The target is an RloB-like protein: MPGLTSRKKRPLDRTVETLRDARLIIIATEGSLTEKIYFESFRFTNVQVRVIPSENGKSSPQHVLENAKVYKETFDLGDGDELWLVIDVDRWPAATLSEVAAVTTAKKIGLAVSNPSFELWLALHLDVELPEPVSNEGLITHLRSQLGSYNKHKYDCGAILNGLDRAIERASGLDTSPQHRWPQSVGSRCYKIIQSIRAGRIGPGSA

The starting minibinder is: SEELYERRQLAIVERIARRNLSADERERFEREWAAYARRTGDPTADARFDFLLRFIVEMHRERKARGERQ

The predicted pose of the binder on its target:
């Protein structure tokens, strides 16, 4: 009988179906809107990336970690949901970074540190060599020159994302000691967040 | 496509609010969101999503200060 083998039909509105299954990636940052502009430019239908910047005057890695711990305790994070810290090296003692790194490891929170700063990660997207010297001022000047303008609160993230695969390749190449919990020299672990977003995508046929 | 994005974000906001806030806290969220959106001139779903996430942190902080435990 034909009716004995009927299959369940998929919903016609895949957007509604995807929203019910969307995984959440929460990123706690110490910085301004720079990281938020970047990470929230990804428009995947089955992954929601949301950035929580620190409040003014409360941008230390410890404050970023405390906010992340609140989110881990408050949100019902299931399989596939992720929580990351994104922090810079240049303002903080190694002991501070080590303390934060130990807690994130123990609580299985992702840690993506950029040395010296997030602007290094942005600069790796560009099809030019890094500036000399590699400093915060040098990186900002470099980004401004290459993009025509750059401001921590406003920049052409679309132009930057054209080089996303380049940035991943360059950052992983700089990451010569991956066993360290953060880059001890010029580099960025932000590429690991992108790899995780890509690896965890829910596609057709996924449970 | 812009309208679909907005609707999708608002649906996620509603889901997260229901899972993480009490009924009283959701009423407060709506009042404070409305005031914030008027003050900033930005009523977008993205702005509402950002506000909700900060609001959840503040409500957790207030519950902890009142001695409400899980």
């Amino acid at each position: 009988m034909p009716g004995l083998t009927s299959r369940k039909k998929r919903p016609l509105d895949r957007t509604v179906e995807t929203l019910r299954d969307a995984r959440l990636i929460i990123i706690a940052t110490e910085g301004s809107l720079t990281e938020k502009i970047y990470f929230e430019s990804f428009r995947f239908t089955n992954v929601q990336v949301r950035v929580i910047p620190s409040e003014n005057g409360k941008s230390s890695p410890q404050h970023v970690l405390e906010n992340a711990k609140v989110y881990k305790e408050t949100f019902d994070l299931g399989d596939g949901d992720e929580l990351w810290l994104v922090i810079d090296v240049d303002r903080w003692p190694a002991a501070t970074l080590s303390e934060v790194a130990a807690v994130t490891t123990a609580k299985k929170i992702g840690l993506a540190v950029s040395n010296p700063s997030f602007e290094l990660w942005l600069a790796l997207h560009l099809d030019v060599e890094l500036p000399e010297p590699v400093s915060n001022e040098g990186l900002i000047t470099h980004l401004r020159s290459q993009l025509g303008s750059y401001n921590k609160h406003k920049y052409d993230c679309g132009a930057i994302l054209n080089g996303l695969d380049r940035a991943i390749e360059r950052a992983s190449g700089l990451d010569t000691s991956p066993q360290h919990r953060w880059p001890q020299s010029v580099g960025s672990r932000c590429y690991k967040i992108i790899q995780s977003i890509r690896a965890g995508r829910i596609g057709p046929g996924s449970a | 496509s812009e309208e679909l994005y907005e609707r999708r974000q608002l649906a996620i906001v509603e889901r997260i609010a229901r899972r993480n806030l009490s009924a009283d806290e959701r009423e407060r969220f709506e009042r404070e969101w409305a005031a914030y959106a008027r003050r900033t001139g930005d009523p977008t779903a993205d702005a509402r999503f950002d506000f909700l996430l900060r609001f959840i942190v503040e409500m957790h902080r207030e519950r902890k200060a009142r001695g409400e435990r899980q």

All structures and changes in binding described here are computed predictions, not laboratory measurements.

## Phe49Asp and His60Ile

What happens when the binder's third helix takes both Phe49Asp and His60Ile? Predicted affinity decreases, and the starting design remains the running best. Phe49 originally rests against target Arg50, while His60 touches target Val70 and hydrogen-bonds to Glu73. Losing either the aromatic ring or the hydrogen bond could matter, but the candidate cannot be placed reliably, and the two effects cannot be separated.

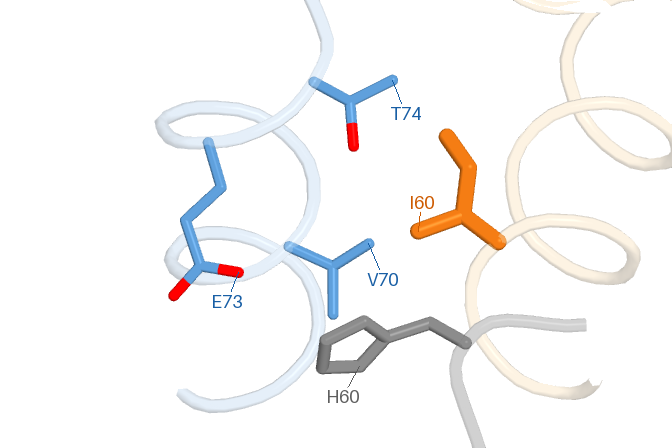
His60Ile near target Val70, Glu73 and Thr74, with the old side chain gray, the new one orange and target residues blue. Only one of the repeated predictions is pictured each time, with dashes for its possible hydrogen bonds; only those that persist from model to model count as bonds in the text.

## Leu4Met

Does Leu4Met, early in the binder's first helix, make a difference? By the score, hardly any. Leucine touches target Thr15, whereas the more flexible methionine finds no lasting partner, suggesting that this contact contributes little. Leucine stays.

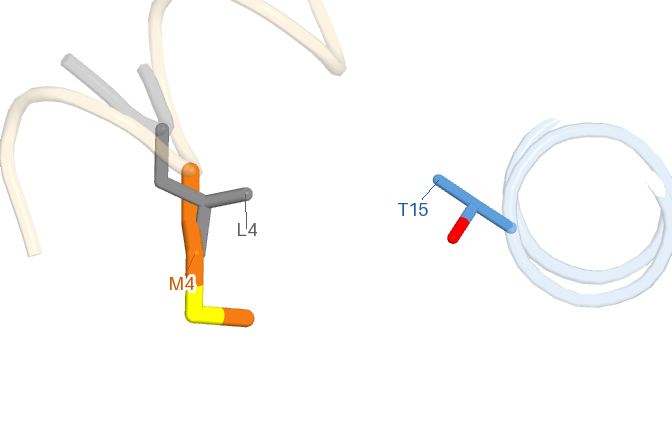
Leu4Met beside target Thr15.

## Ile12Phe

What about Ile12Phe, midway along the first helix? The modelled interaction gets much stronger, making this candidate the running best. Isoleucine lies against target Leu19 and Gln48; phenylalanine keeps Gln48 and meets Ala22 and Leu24 as the binder shifts. Its broad ring probably covers this nonpolar patch better.

Elsewhere, binder Glu2 gains a salt bridge to target Arg43, and binder Arg15 and Asn20 hydrogen-bond to the target backbone at Ala22 and Asp76, respectively. Binder Ile16 leaves target Phe75, and binder His60 leaves target Val70.

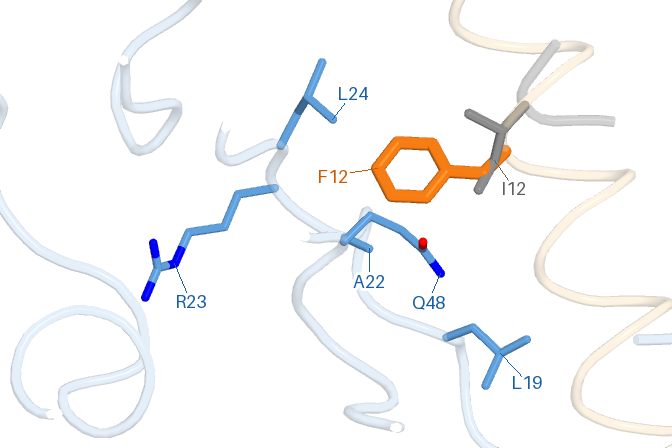
Ile12Phe among target Leu19, Ala22, Leu24 and Gln48.

## Arg19Ser

How does Arg19Ser, farther along that helix, compare? It is far inferior by the score, so arginine stays. Arg19 hydrogen-bonds to the backbone of target Asp76 and forms a salt bridge with Asp81. Serine, short and uncharged, only grazes Asp76 and seems unable to engage this acidic loop. Binder Phe12 also loses target Leu24.

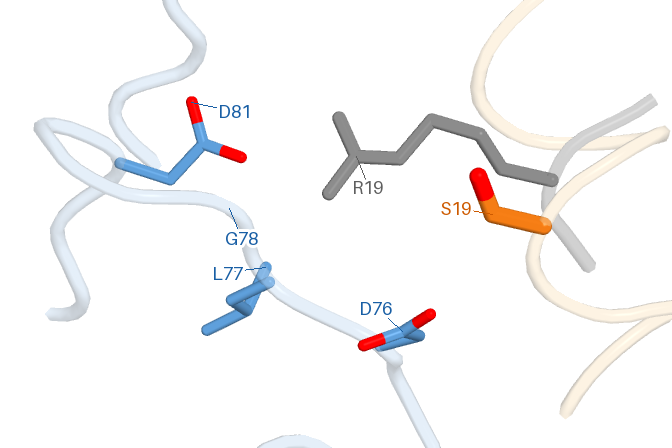
Arg19Ser with target Asp76, Leu77, Gly78 and Asp81.

## Leu53Asp

Suppose the third helix takes Leu53Asp: what follows? Predicted affinity falls sharply, and the mutation is dropped. Leucine nestles against target Arg50, Ile52 and Phe75. No dependable arrangement emerges with aspartate, but burying a charge beside two hydrophobic side chains is probably costly, even with an arginine nearby.

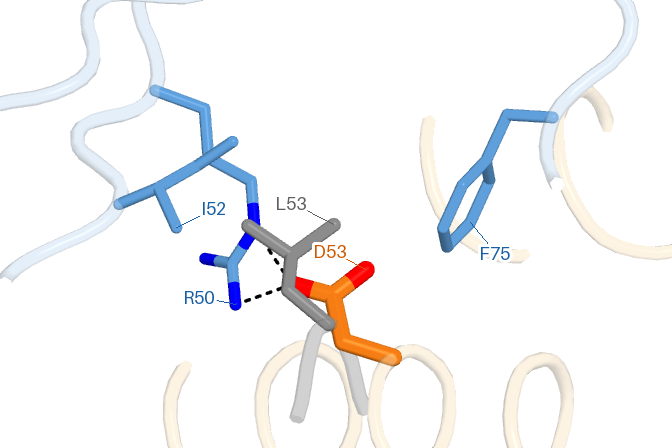
Leu53Asp with target Arg50, Ile52 and Phe75.

## Gln70Arg

What does Gln70Arg do at the binder's very end? The modelled interaction is essentially unchanged, and glutamine is retained. It has no consistent target contact, and arginine merely brushes target Thr74, so the added charge apparently finds little to work with.

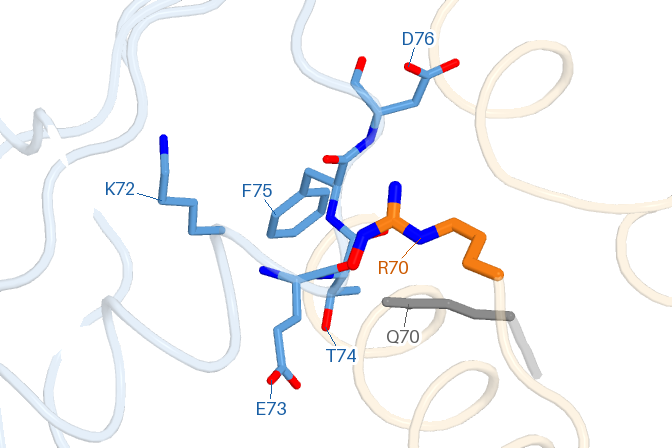
Gln70Arg near the target stretch from Lys72 to Asp76.

## Phe12Arg

How does the first helix respond to Phe12Arg? This candidate is far inferior to the running best by the score. Phenylalanine contacts target Ala22, Leu24 and Gln48, while the arginine version has no trustworthy placement. Both residues are large, so size alone seems insufficient for this patch.

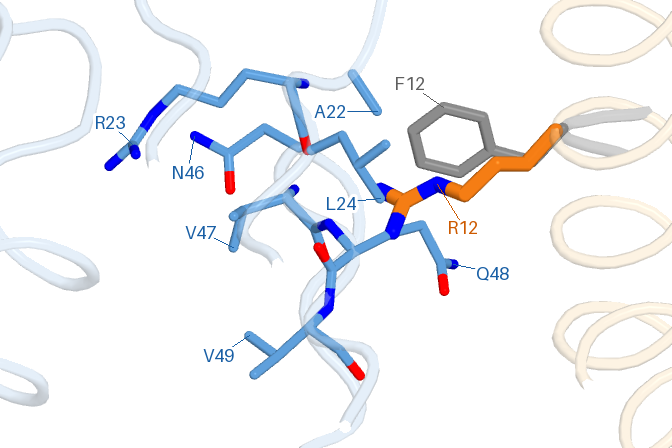
Phe12Arg laid onto the earlier design's pose, near target Ala22, Arg23, Leu24 and Gln48.

## Asp46Gly

Which way does Asp46Gly, in the third helix, move the prediction? Predicted affinity increases, and the mutation joins Ile12Phe in the running best. Aspartate makes both a salt bridge and a backbone hydrogen bond to target Arg50; glycine keeps only the latter. Binder Arg61 also loses its salt bridge to target Glu55. These contacts do not explain the gain, especially as glycine usually destabilizes helices.

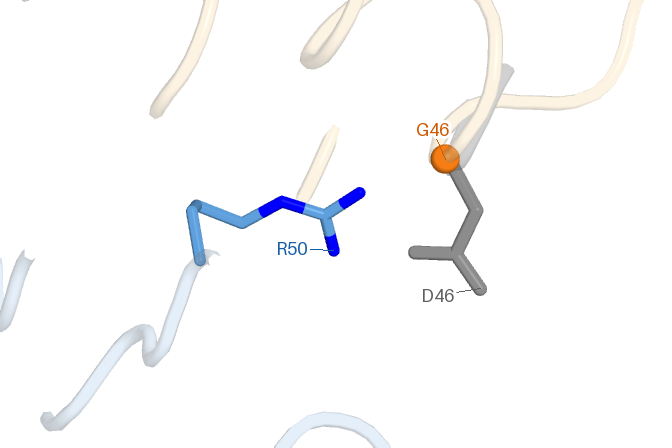
Asp46Gly beside target Arg50.

## Phe12Glu

What if Phe12Glu puts a negative charge in the first helix? The modelled interaction gets much weaker, so phenylalanine stays. In the running best, its ring touches target Ala22, Arg23, Leu24 and Gln48; glutamate retains only Gln48. The binder shifts, and its Arg19 trades a salt bridge with target Asp81 for one with Asp76. Neither charge appears to suit position 12.

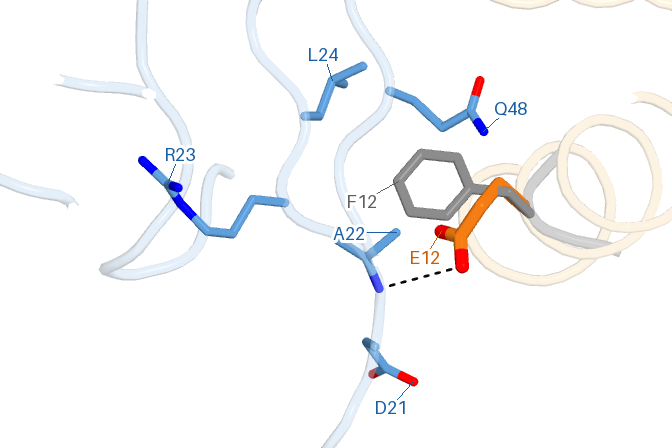
Phe12Glu with target Asp21, Ala22, Arg23, Leu24 and Gln48.

## Leu4Glu and Asn20Tyr

How do Leu4Glu and Asn20Tyr fare at opposite ends of the first helix? Together they are inferior by the score, and neither is kept. Binder position 4 has no stable contact either way. Tyrosine leans on target Phe75 but gives up asparagine's hydrogen bond to the Asp76 backbone, while binder Arg19 loses its bridge to target Asp81. That makes tyrosine the likelier cause, though it is not tested alone.

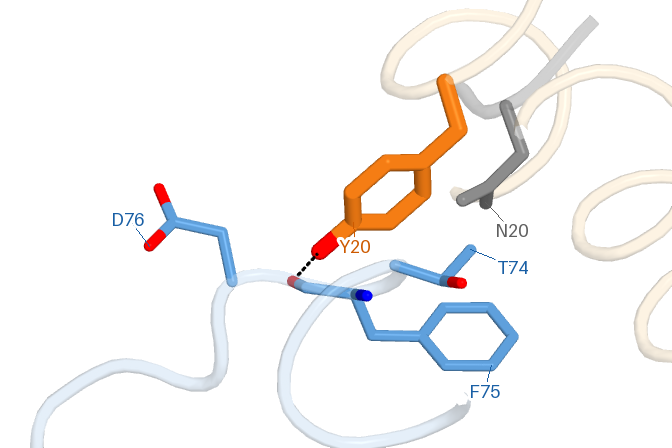
Asn20Tyr near target Thr74, Phe75 and Asp76.

## Phe12Leu and Phe49Asn

What comes of replacing two binder rings through Phe12Leu and Phe49Asn? Predicted affinity decreases steeply, and both rings are retained. Leucine still reaches target Leu24 and Gln48 but misses Ala22 and Arg23. Phe49 spans target Leu24, Gln48 and Arg50, whereas asparagine touches only Arg50. The binder shifts too. Reduced coverage of the target's strands and nearby loop plausibly explains the loss, with each mutation's share unknown.

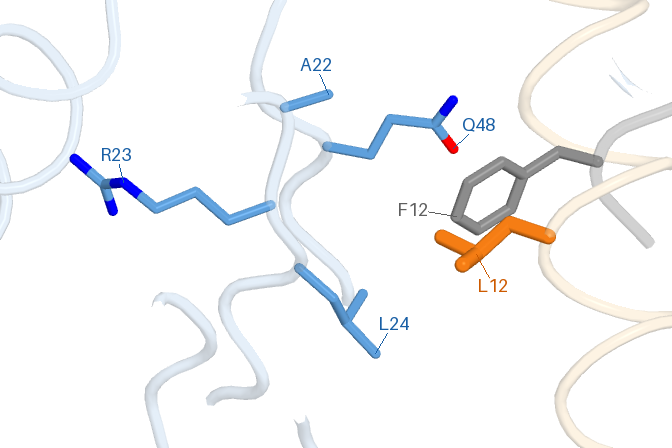
Phe12Leu among target Ala22, Arg23, Leu24 and Gln48.

## Ile56Leu and His60Asn

And Ile56Leu with His60Asn, a turn apart on the third helix? The modelled interaction weakens, leaving the running best as it is. Leucine touches target Phe75 as isoleucine does, while asparagine exchanges histidine's contacts with target Glu73 and Thr74 for Thr74 and Phe75. The binder moves, losing hydrogen bonds from its Gln9 and Arg19 to target Gln48 and Asp76. The pair's cost may therefore arise at a distance.

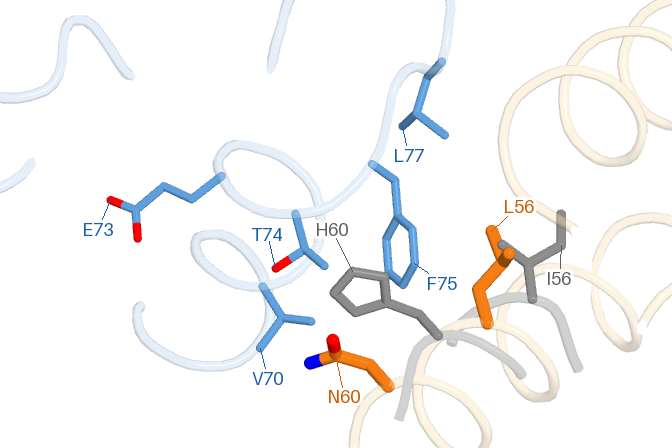
Ile56Leu and His60Asn near target Glu73, Thr74 and Phe75.

## Ile16Ala

Where does Ile16Ala, in the first helix, rank? It is far inferior by the score and is set aside. Isoleucine only skims target Leu24, and alanine has no lasting contact, so little is lost directly. However, binder Arg19 swaps its links to target Asp81 and the Asp76 backbone for a salt bridge to Asp76, and binder Leu53 loses target Ile52. Bulk here may support the surrounding interface.

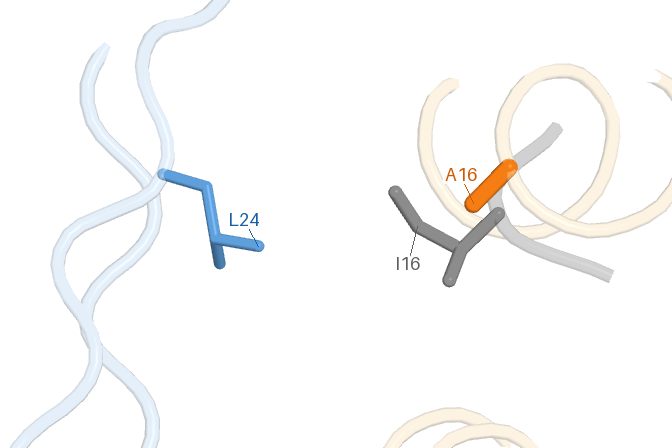
Ile16Ala beside target Leu24.

## Ile16Phe and Met59Val

What results from pairing Ile16Phe with Met59Val in the third helix? Predicted affinity rises, and both mutations enter the running best. Where isoleucine scarcely reaches target Leu24, phenylalanine sits against both Leu24 and Phe75. Binder position 59 has no persistent contact before or after, so the ring is the likelier contributor, although no candidate isolates it. The gain comes despite lost hydrogen bonds from binder Tyr5 and Arg15 to target Gln48 and Ala22.

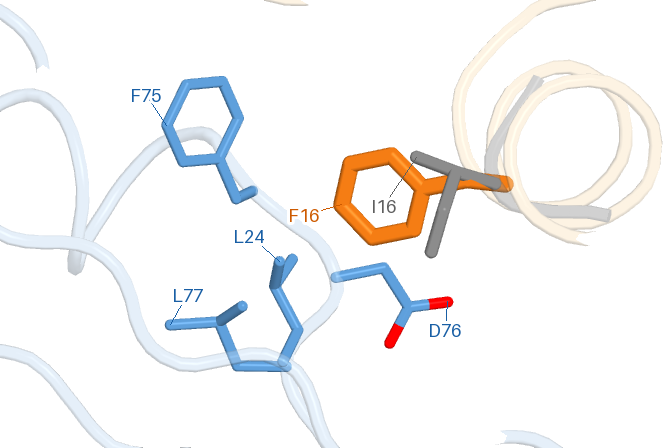
Ile16Phe with target Leu24, Phe75, Asp76 and Leu77.

## Leu53His

How does a polar ring behave in the third helix, with Leu53His? The modelled interaction becomes far weaker, so leucine remains. Histidine keeps target Ile52, touches Tyr71 and hydrogen-bonds to Asn67 and Tyr71, but abandons Arg50 and Phe75. As the binder shifts, its Phe12 loses target Ala22 and Gln48, and its Phe16 loses target Leu24. The new hydrogen bonds apparently cannot repay the lost packing.

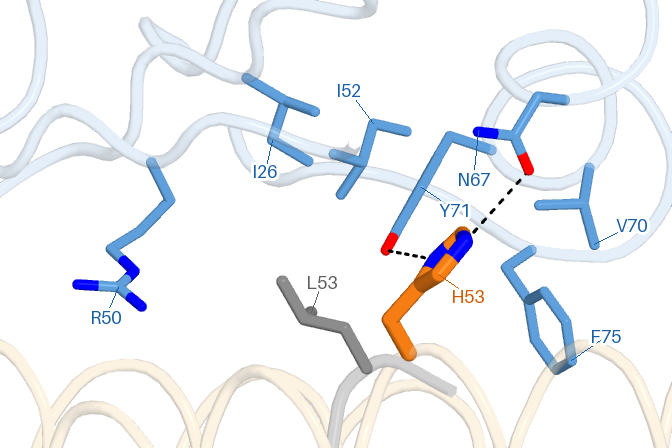
Leu53His among target Arg50, Ile52, Asn67, Tyr71 and Phe75.

## Tyr5Phe

What does removing a hydroxyl from the first helix through Tyr5Phe do? Predicted affinity holds about level, and tyrosine stays. Either ring lies against target Arg43, suggesting that the hydroxyl adds little in this design.

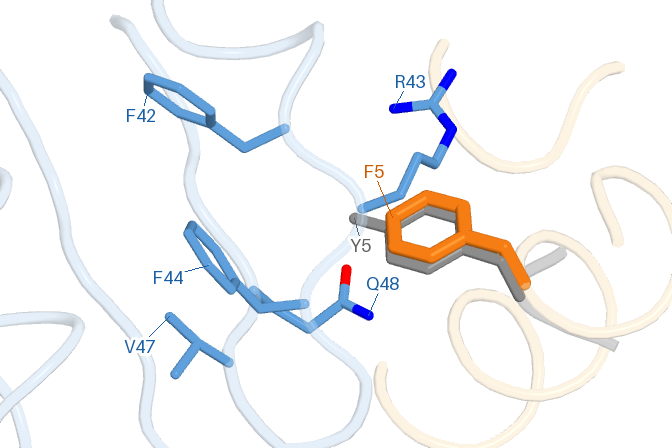
Tyr5Phe near target Phe42, Arg43 and Gln48.

## Gln9Val and Asn20Tyr

What happens when Gln9Val accompanies Asn20Tyr on the first helix? The candidate is far inferior by the score and is not kept. Valine cannot reproduce glutamine's hydrogen bond to target Gln48 and hardly reaches it. Tyrosine moves position 20's packing and hydrogen bond from target Asp76 to Phe75, and binder Arg19 again loses target Asp81. Either disruption of polar contacts could contribute.

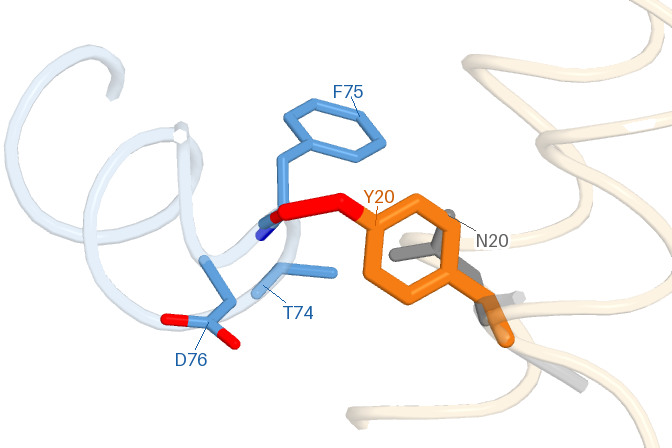
Asn20Tyr with target Thr74, Phe75 and Asp76.

## What the predictions favor

The best design overall carries Ile12Phe, Ile16Phe, Asp46Gly and Met59Val: SEELYERRQLAFVERFARRNLSADERERFEREWAAYARRTGDPTAGARFDFLLRFIVEVHRERKARGERQ

It is far superior to the start by the score, and its interface is predicted with confidence.

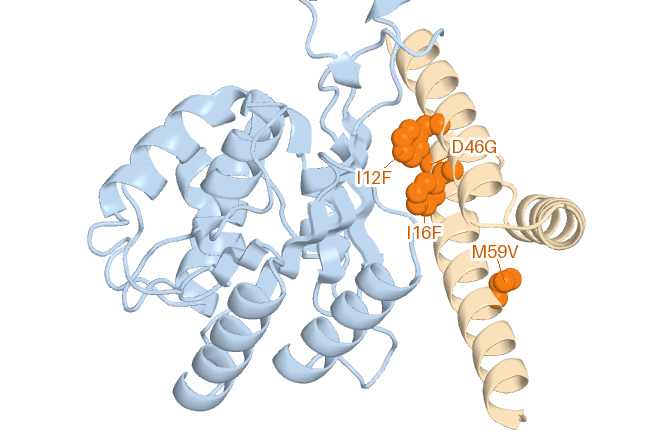
The whole final complex, with the target pale blue, the binder pale orange and side chains that differ from the start as orange spheres.

The predictions favor a hydrophobic center. Binder Phe12, Phe16 and Phe49 surround target Leu24 with aromatic rings, the evidence being most direct for Phe12. Aliphatic binder residues Leu53, Ile56 and Val57 gather around target Phe75.

Around this center, they favor specific polar partners: the long, positive Arg19 for target Asp76 and Asp81 and, judging from paired mutations, binder Gln9, Asn20 and His60 for target Gln48, Asp76 and Glu73, respectively. Glycine is preferred to aspartate at binder position 46, while the single mutations at 4, 5 and 70 matter little.

They disfavor a charge at binder position 12, aspartate or histidine at 53, and small side chains at 16 or 19. A new hydrogen bond is unlikely to raise predicted affinity if it comes at the expense of the central packing.